User: A histidine sits midway along a helix of my target, the ribosomal processing cysteine protease Prp from Thermotogota, facing a helical minibinder.

Target: MICCTVFRTATGYRGFEVTGHAGMARKGKDVLCAAVSILTTHTAMTIQEELGKKGTGKQTAGYFRFEITDTDETTDMLFRAFLKRMIGLSEEYPRKIKVEVKT

Starting binder: SKAENLLKRLEKLIKAASTNEDVREYLLALIKQFEEAREDTDEEDFYKIAKKVYKGIKFFAEILKRSKQ

A model of the two together, with the target as the first chain:
Amino acid sequence: MICCTVFRTATGYRGFEVTGHAGMARKGKDVLCAAVSILTTHTAMTIQEELGKKGTGKQTAGYFRFEITDTDETTDMLFRAFLKRMIGLSEEYPRKIKVEVKT
Amino acid sequence: SKAENLLKRLEKLIKAASTNEDVREYLLALIKQFEEAREDTDEEDFYKIAKKVYKGIKFFAEILKRSKQ
């Protein structure tokens, strides 16, 4: 199971932590894991490379944590869009992906 | 097919959006892994998941465009 936590602030969002594996197919052939890897990587890279925000976190097999402290309206919109896509996947595959928002 | 068209449009978005060559190559490699999963995935599931990935990446481009006006 993939567990996605999005970290909320008083006014928006500041990061995510994604752990686990979907178990939809064999290792290396899991379309859902591949999709989550694209969404998480693209979010982190967009915020760091296109907005110039310094991120912290860790990325290893079955684990991706990404956080920023210099949040603004644009980063809030990007994290919210990421969250919306992850919720959409969780609704289609509720036994494969869980999504939480923590304060 | 619809899925093939989405994947081609997704690759185009990544190539246009990323200014860092190493980042772009890494994202394109992830897309290739996603595409390779097609053979072990029900076609309806593959299309559904591909559409959500595409929407996510496309919407980021729109957010960035509006923030720079």

How does the binder sit?

Reply: Its second and third helices flank that histidine, the target's His42. Every structure and binding effect here is computed, not measured.

User: True or false: Y26L with I31V favors binding over the starting design.

Reply: True, as predicted, and this becomes the running best. Leu26 keeps the tyrosine's contact with target Thr41 but loses Met45, while Val31, like the isoleucine, only grazes Ile38. These contacts don't explain the gain.

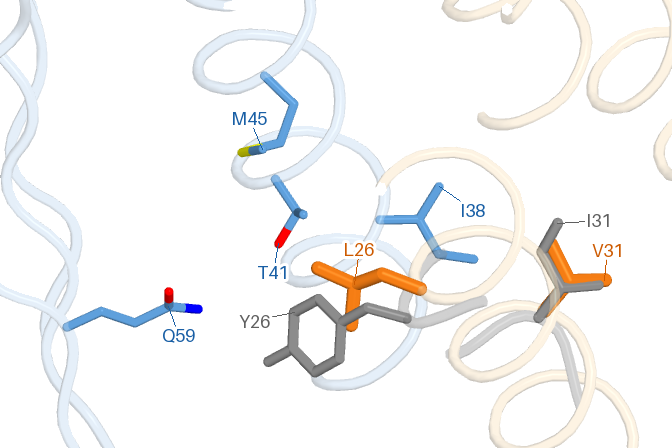
Y26L and I31V near target Ile38, Thr41 and Met45, with old side chains gray, new ones orange and target residues blue. In every panel, a dashed line is a polar contact in that particular model; the discussion ignores those that don't recur across predictions.

User: Do L30F, E36K and F60M do anything to binding?

Reply: Not really; they are predicted to be neutral and aren't kept. Phe30 meets the same target residues as the leucine, and Lys36 stays peripheral. Met60 trades target Thr46 and Ala81 for Phe82, suggesting that this pocket accepts a nonaromatic side chain.

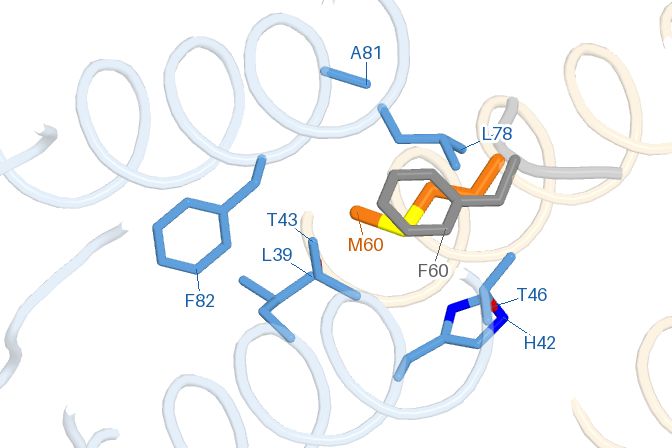
F60M among target His42, Thr43, Leu78 and Phe82.

User: Are E36I, E39Q and S67N likely to hurt?

Reply: Yes, the modelled interaction weakens, although Asn67 gains a hydrogen bond to target Thr74. Both glutamates lose their faint contact with target Lys29, so removing negative charge there may contribute.

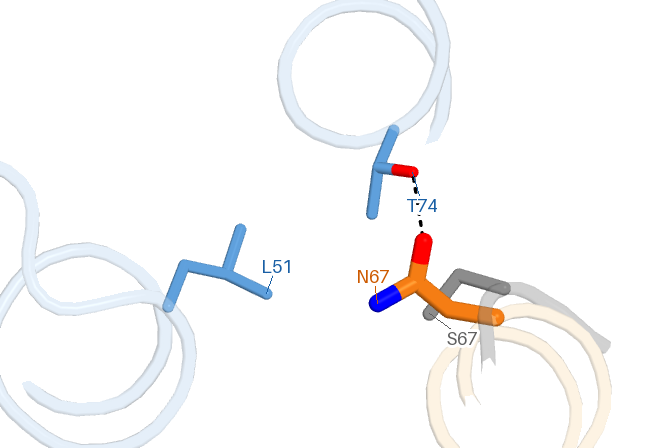
S67N beside target Leu51 and Thr74.

User: Is the T19Y, I49W, I57V variant stronger or weaker than the running best?

Reply: Much weaker, by prediction. Tyr19 swaps a hydrogen bond to target Glu50 for one to His42, which Val57 only skims. Trp49 loses target Met24, and binder Asp45 loses Met24 and Tyr93, perhaps because the bulky ring crowds that corner.

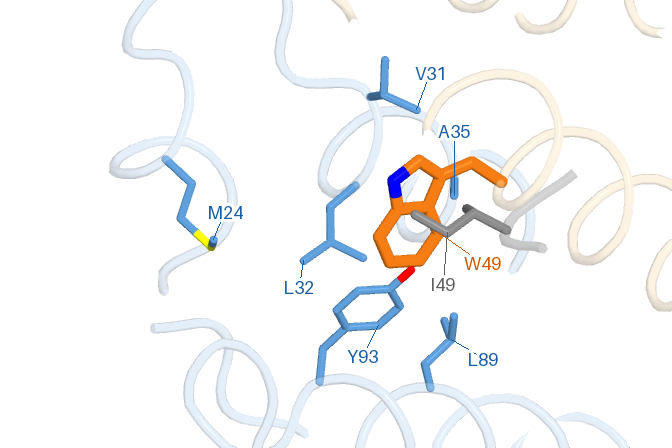
I49W among target Met24, Val31, Leu32, Leu89 and Tyr93.

User: What happens to affinity with V23F and I57L?

Reply: Predicted affinity holds steady, so the running best stays. Phe23 adds target His42 and Thr46 to Met45 and Glu49, and Leu57 adds Ile38. More contact need not bring a gain.

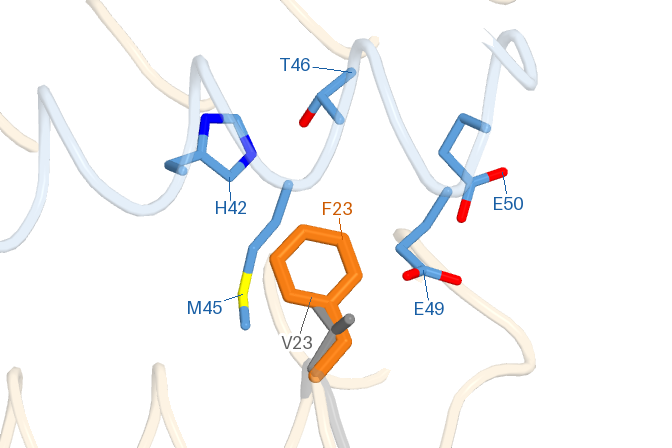
V23F beside target His42, Met45, Thr46 and Glu49.

User: True or false: L27S, L30Q and F60W favor binding.

Reply: False; they are predicted to disfavor it strongly. Ser27 hydrogen-bonds to target His42 and Gln30 to Ser37 and Thr41, but these bonds probably repay little of the lost leucine packing. Trp60 loses target Thr43, Thr46 and Ala81.

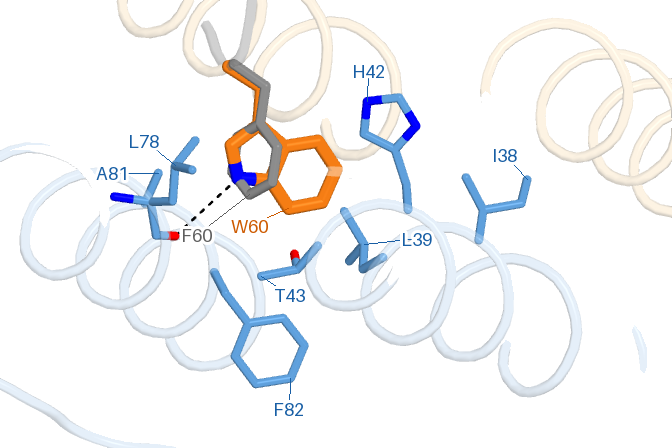
F60W near target His42, Thr43, Leu78 and Ala81.

User: Do I57V, F60H and I63F change anything?

Reply: Not really, in the prediction, and they aren't carried forward. Val57 still meets target His42, and Phe63 adds Thr74. His60 loses target Thr46 and Ala81 but hydrogen-bonds to His42 and the Leu78 backbone, so a compact polar ring seems tolerable.

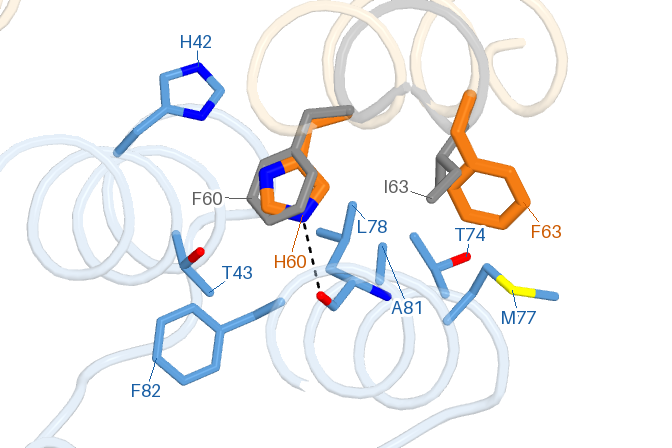
F60H and I63F near target His42, Thr74, Met77 and Leu78.

User: Would A17K, K48H and F60R hurt the interaction?

Reply: Yes, the predicted loss is large. Lys17 remains marginal, and His48 turns a salt bridge with target Glu92 into a hydrogen bond. Arg60 hydrogen-bonds to target His42, Thr43 and the Leu39 backbone, but burying its charge is probably costly.

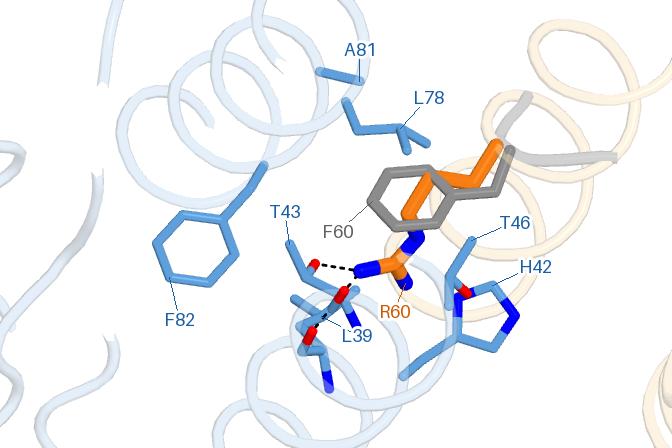
F60R among target Leu39, His42, Thr43 and Leu78.

User: Stronger or weaker with L30P, F34V and G56Q?

Reply: The model says far weaker. Pro30 loses target Ser37 and Thr41 and may distort its helix, while Val34 loses Ala35 and Ile38. Gln56 hydrogen-bonds to target His42 and Thr43, where glycine made little contact, without rescuing the variant.

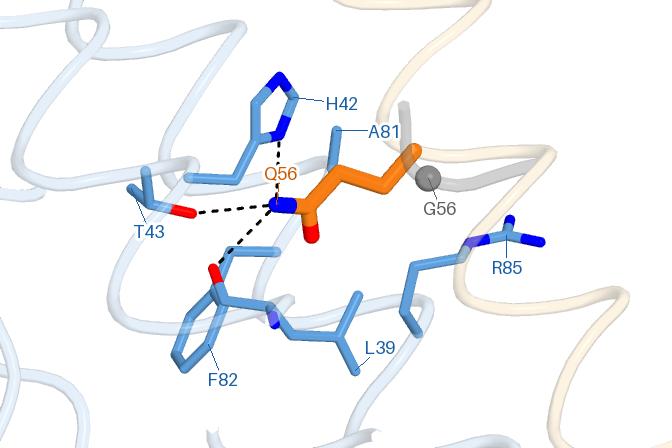
G56Q near target Leu39, His42, Thr43 and Arg85.

User: How does affinity respond to E36W, K55Q and I63M?

Reply: Predicted affinity falls sharply. Trp36 still brushes target Lys29, Gln55 lies against Arg85, and Met63 meets Met77 and Leu78. The partners are unchanged, so the contacts leave this drop unexplained.

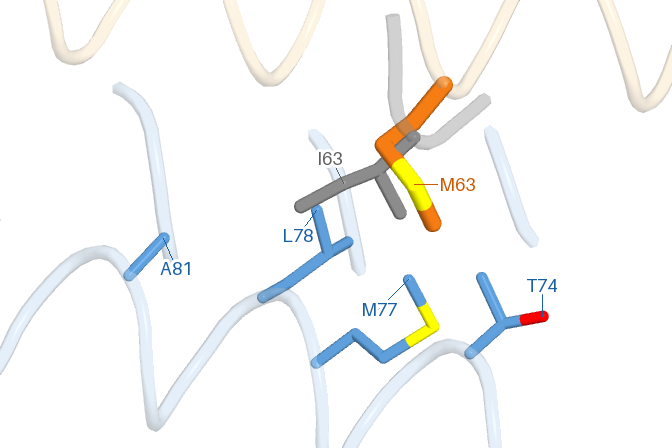
I63M beside target Met77 and Leu78.

User: True or false: L27Y, V53W and I57Y favor binding.

Reply: False; the prediction is far worse, with no reliable placement of the binder. The original side chains fit against target Ala35, Ile38 and His42, where large rings plausibly lack room.

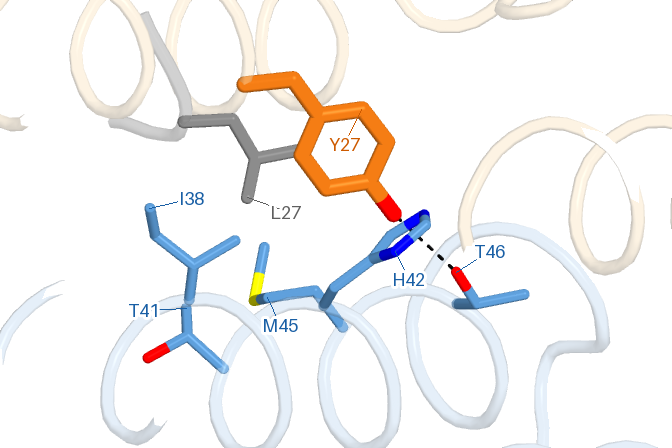
L27Y with target Ile38, Thr41, His42 and Met45.

User: Do L27N and F60K affect binding at all?

Reply: Yes, they are predicted to weaken it greatly, and the binding arrangement is uncertain. Both remove hydrophobic cover from target His42, and the lysine would bring charge into the pocket beside Leu78.

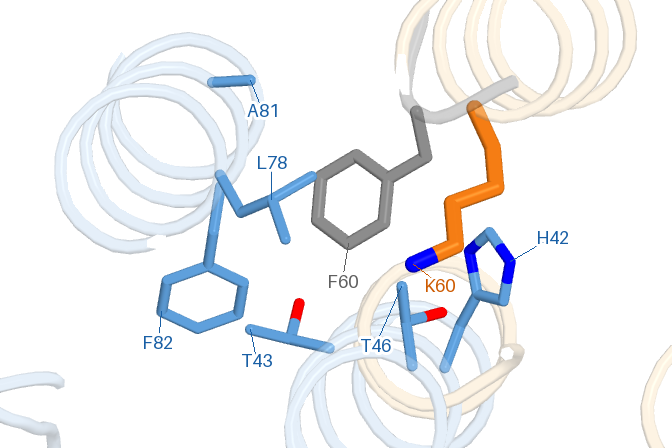
F60K, laid onto the earlier design's pose, near target His42, Thr43 and Leu78.

User: Are F60I and L64F likely to do harm?

Reply: No, the modelled interaction stays about the same, as does the running best. Ile60 keeps the phenylalanine's target partners except Ala81, and Phe64 retains Thr46, Glu50 and Leu51. Both preserve hydrophobic character, which may be enough.

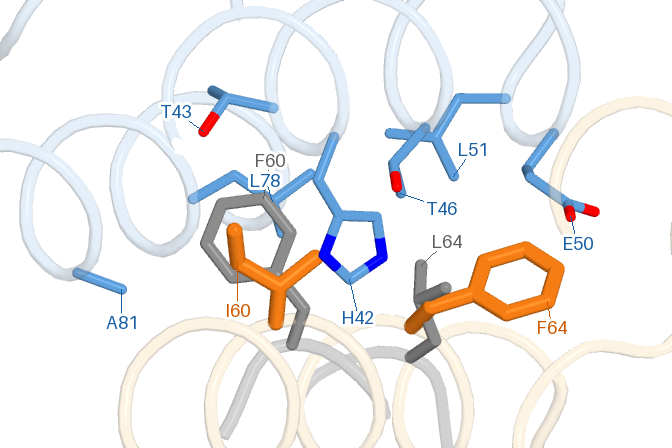
F60I and L64F near target His42, Thr46, Leu51 and Leu78.

User: Is the D45S, V53P variant stronger or weaker?

Reply: It is predicted to be much weaker. Ser45 loses target Met24 and the hydrogen bond to Tyr93. Pro53 keeps target Ala35 and Ile38 and adds Leu39, but proline probably strains the third helix.

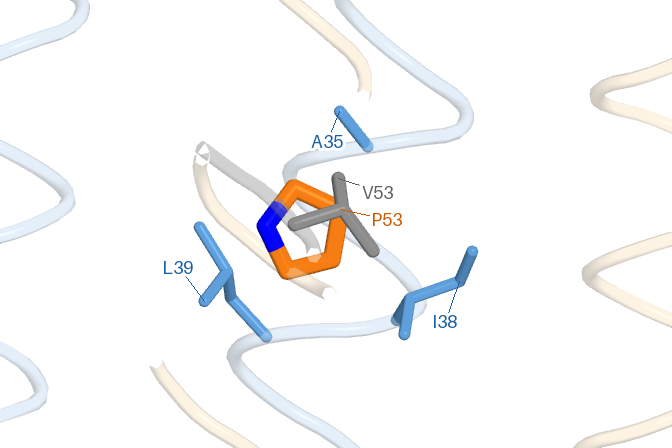
V53P against target Ala35, Ile38 and Leu39.

User: What do L26M, F34N and E36F do to affinity?

Reply: Computed affinity drops steeply, and the binder shifts. Met26 reaches target Met45, while Phe36 has no steady partner. Asn34 keeps only target Ala34, leaving Val31, Ala35 and Ile38 without the ring that covered them.

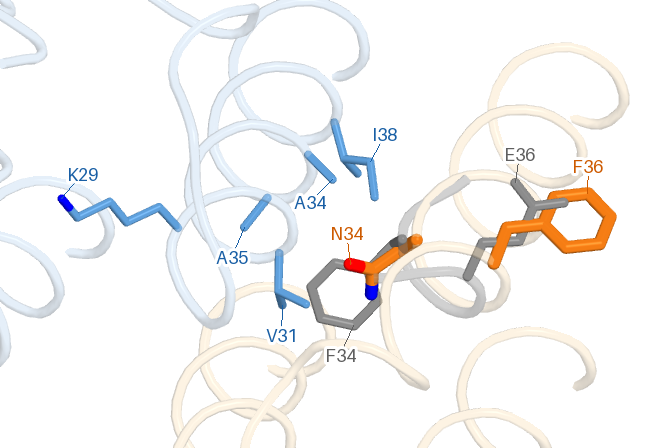
F34N and E36F near target Lys29, Val31, Ala34 and Ile38.

User: True or false: F34Y, D45R and F60Y favor binding.

Reply: False; predicted binding suffers badly. Tyr34 keeps its target partners, Tyr60 gains a hydrogen bond to Thr43, and Arg45 loses the one to Tyr93. Burying hydroxyls may be costly, but this step can't separate the causes.

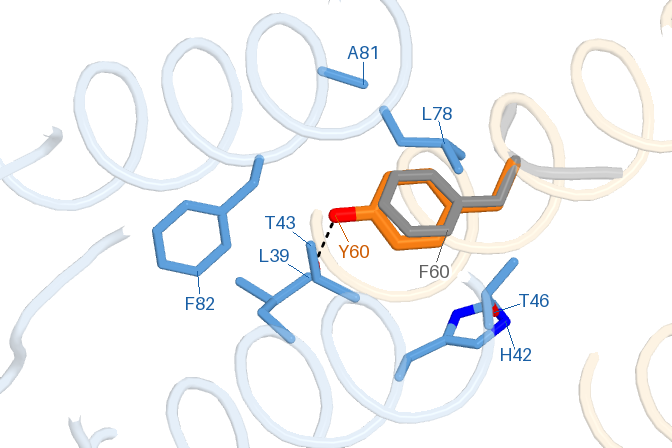
F60Y among target His42, Thr43, Leu78 and Phe82.

User: Do S18L, K48R and K52Q do anything to binding?

Reply: Yes, they are predicted to strengthen it, giving a new running best. Leu18 rests against target Glu50, which the serine hardly reached. Arg48 keeps the Glu92 salt bridge and adds a hydrogen bond to target Tyr93. Gln52 keeps target Gly88 and Leu89 and hydrogen-bonds to Arg85, perhaps also easing repulsion by removing a positive charge. No replacement can be credited alone.

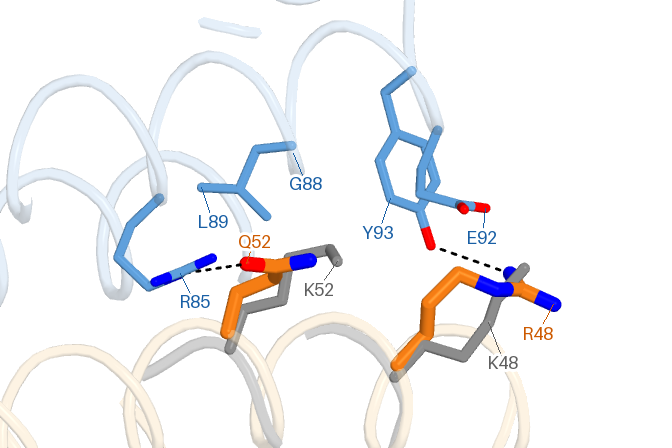
K48R and K52Q near target Arg85, Leu89, Glu92 and Tyr93.

User: Which design is best overall?

Reply: The one carrying Y26L, I31V, S18L, K48R and K52Q, which has a confidently modelled interface and is predicted to bind better than the start.

Final binder: SKAENLLKRLEKLIKAALTNEDVRELLLALVKQFEEAREDTDEEDFYRIAKQVYKGIKFFAEILKRSKQ

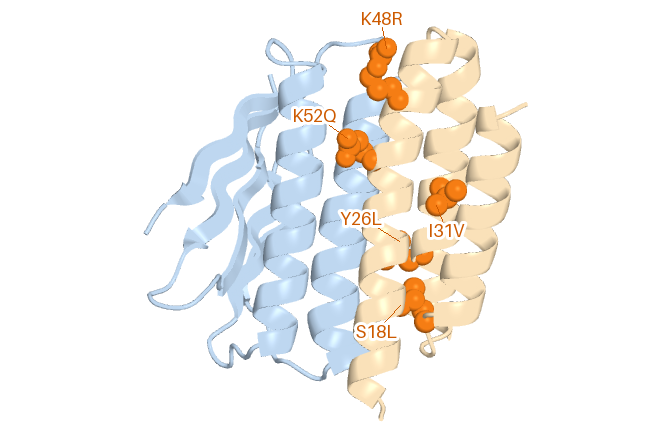
The final complex, target pale blue and binder pale orange, with side chains that differ from the start as orange spheres.

User: What does this target want from a binder?

Reply: The predictions favor a snug hydrophobic core, though replacements came in groups, so each preference is an inference. Binder Leu27, Leu30, Phe34, Ile49 and Val53 cover the target surface from Val31 to His42. Binder Phe60 fills the pocket between target His42 and Leu78, where methionine, isoleucine and histidine also appear acceptable.

At the rim, they favor binder Asp45 and Arg48 facing target Tyr93 and Glu92, Gln52 facing Arg85, and Leu18 and Thr19 beside Glu50. They disfavor helix prolines, large rings at binder positions 49 and 53, positive charge or larger rings at 60, and trading core packing for hydrogen bonds.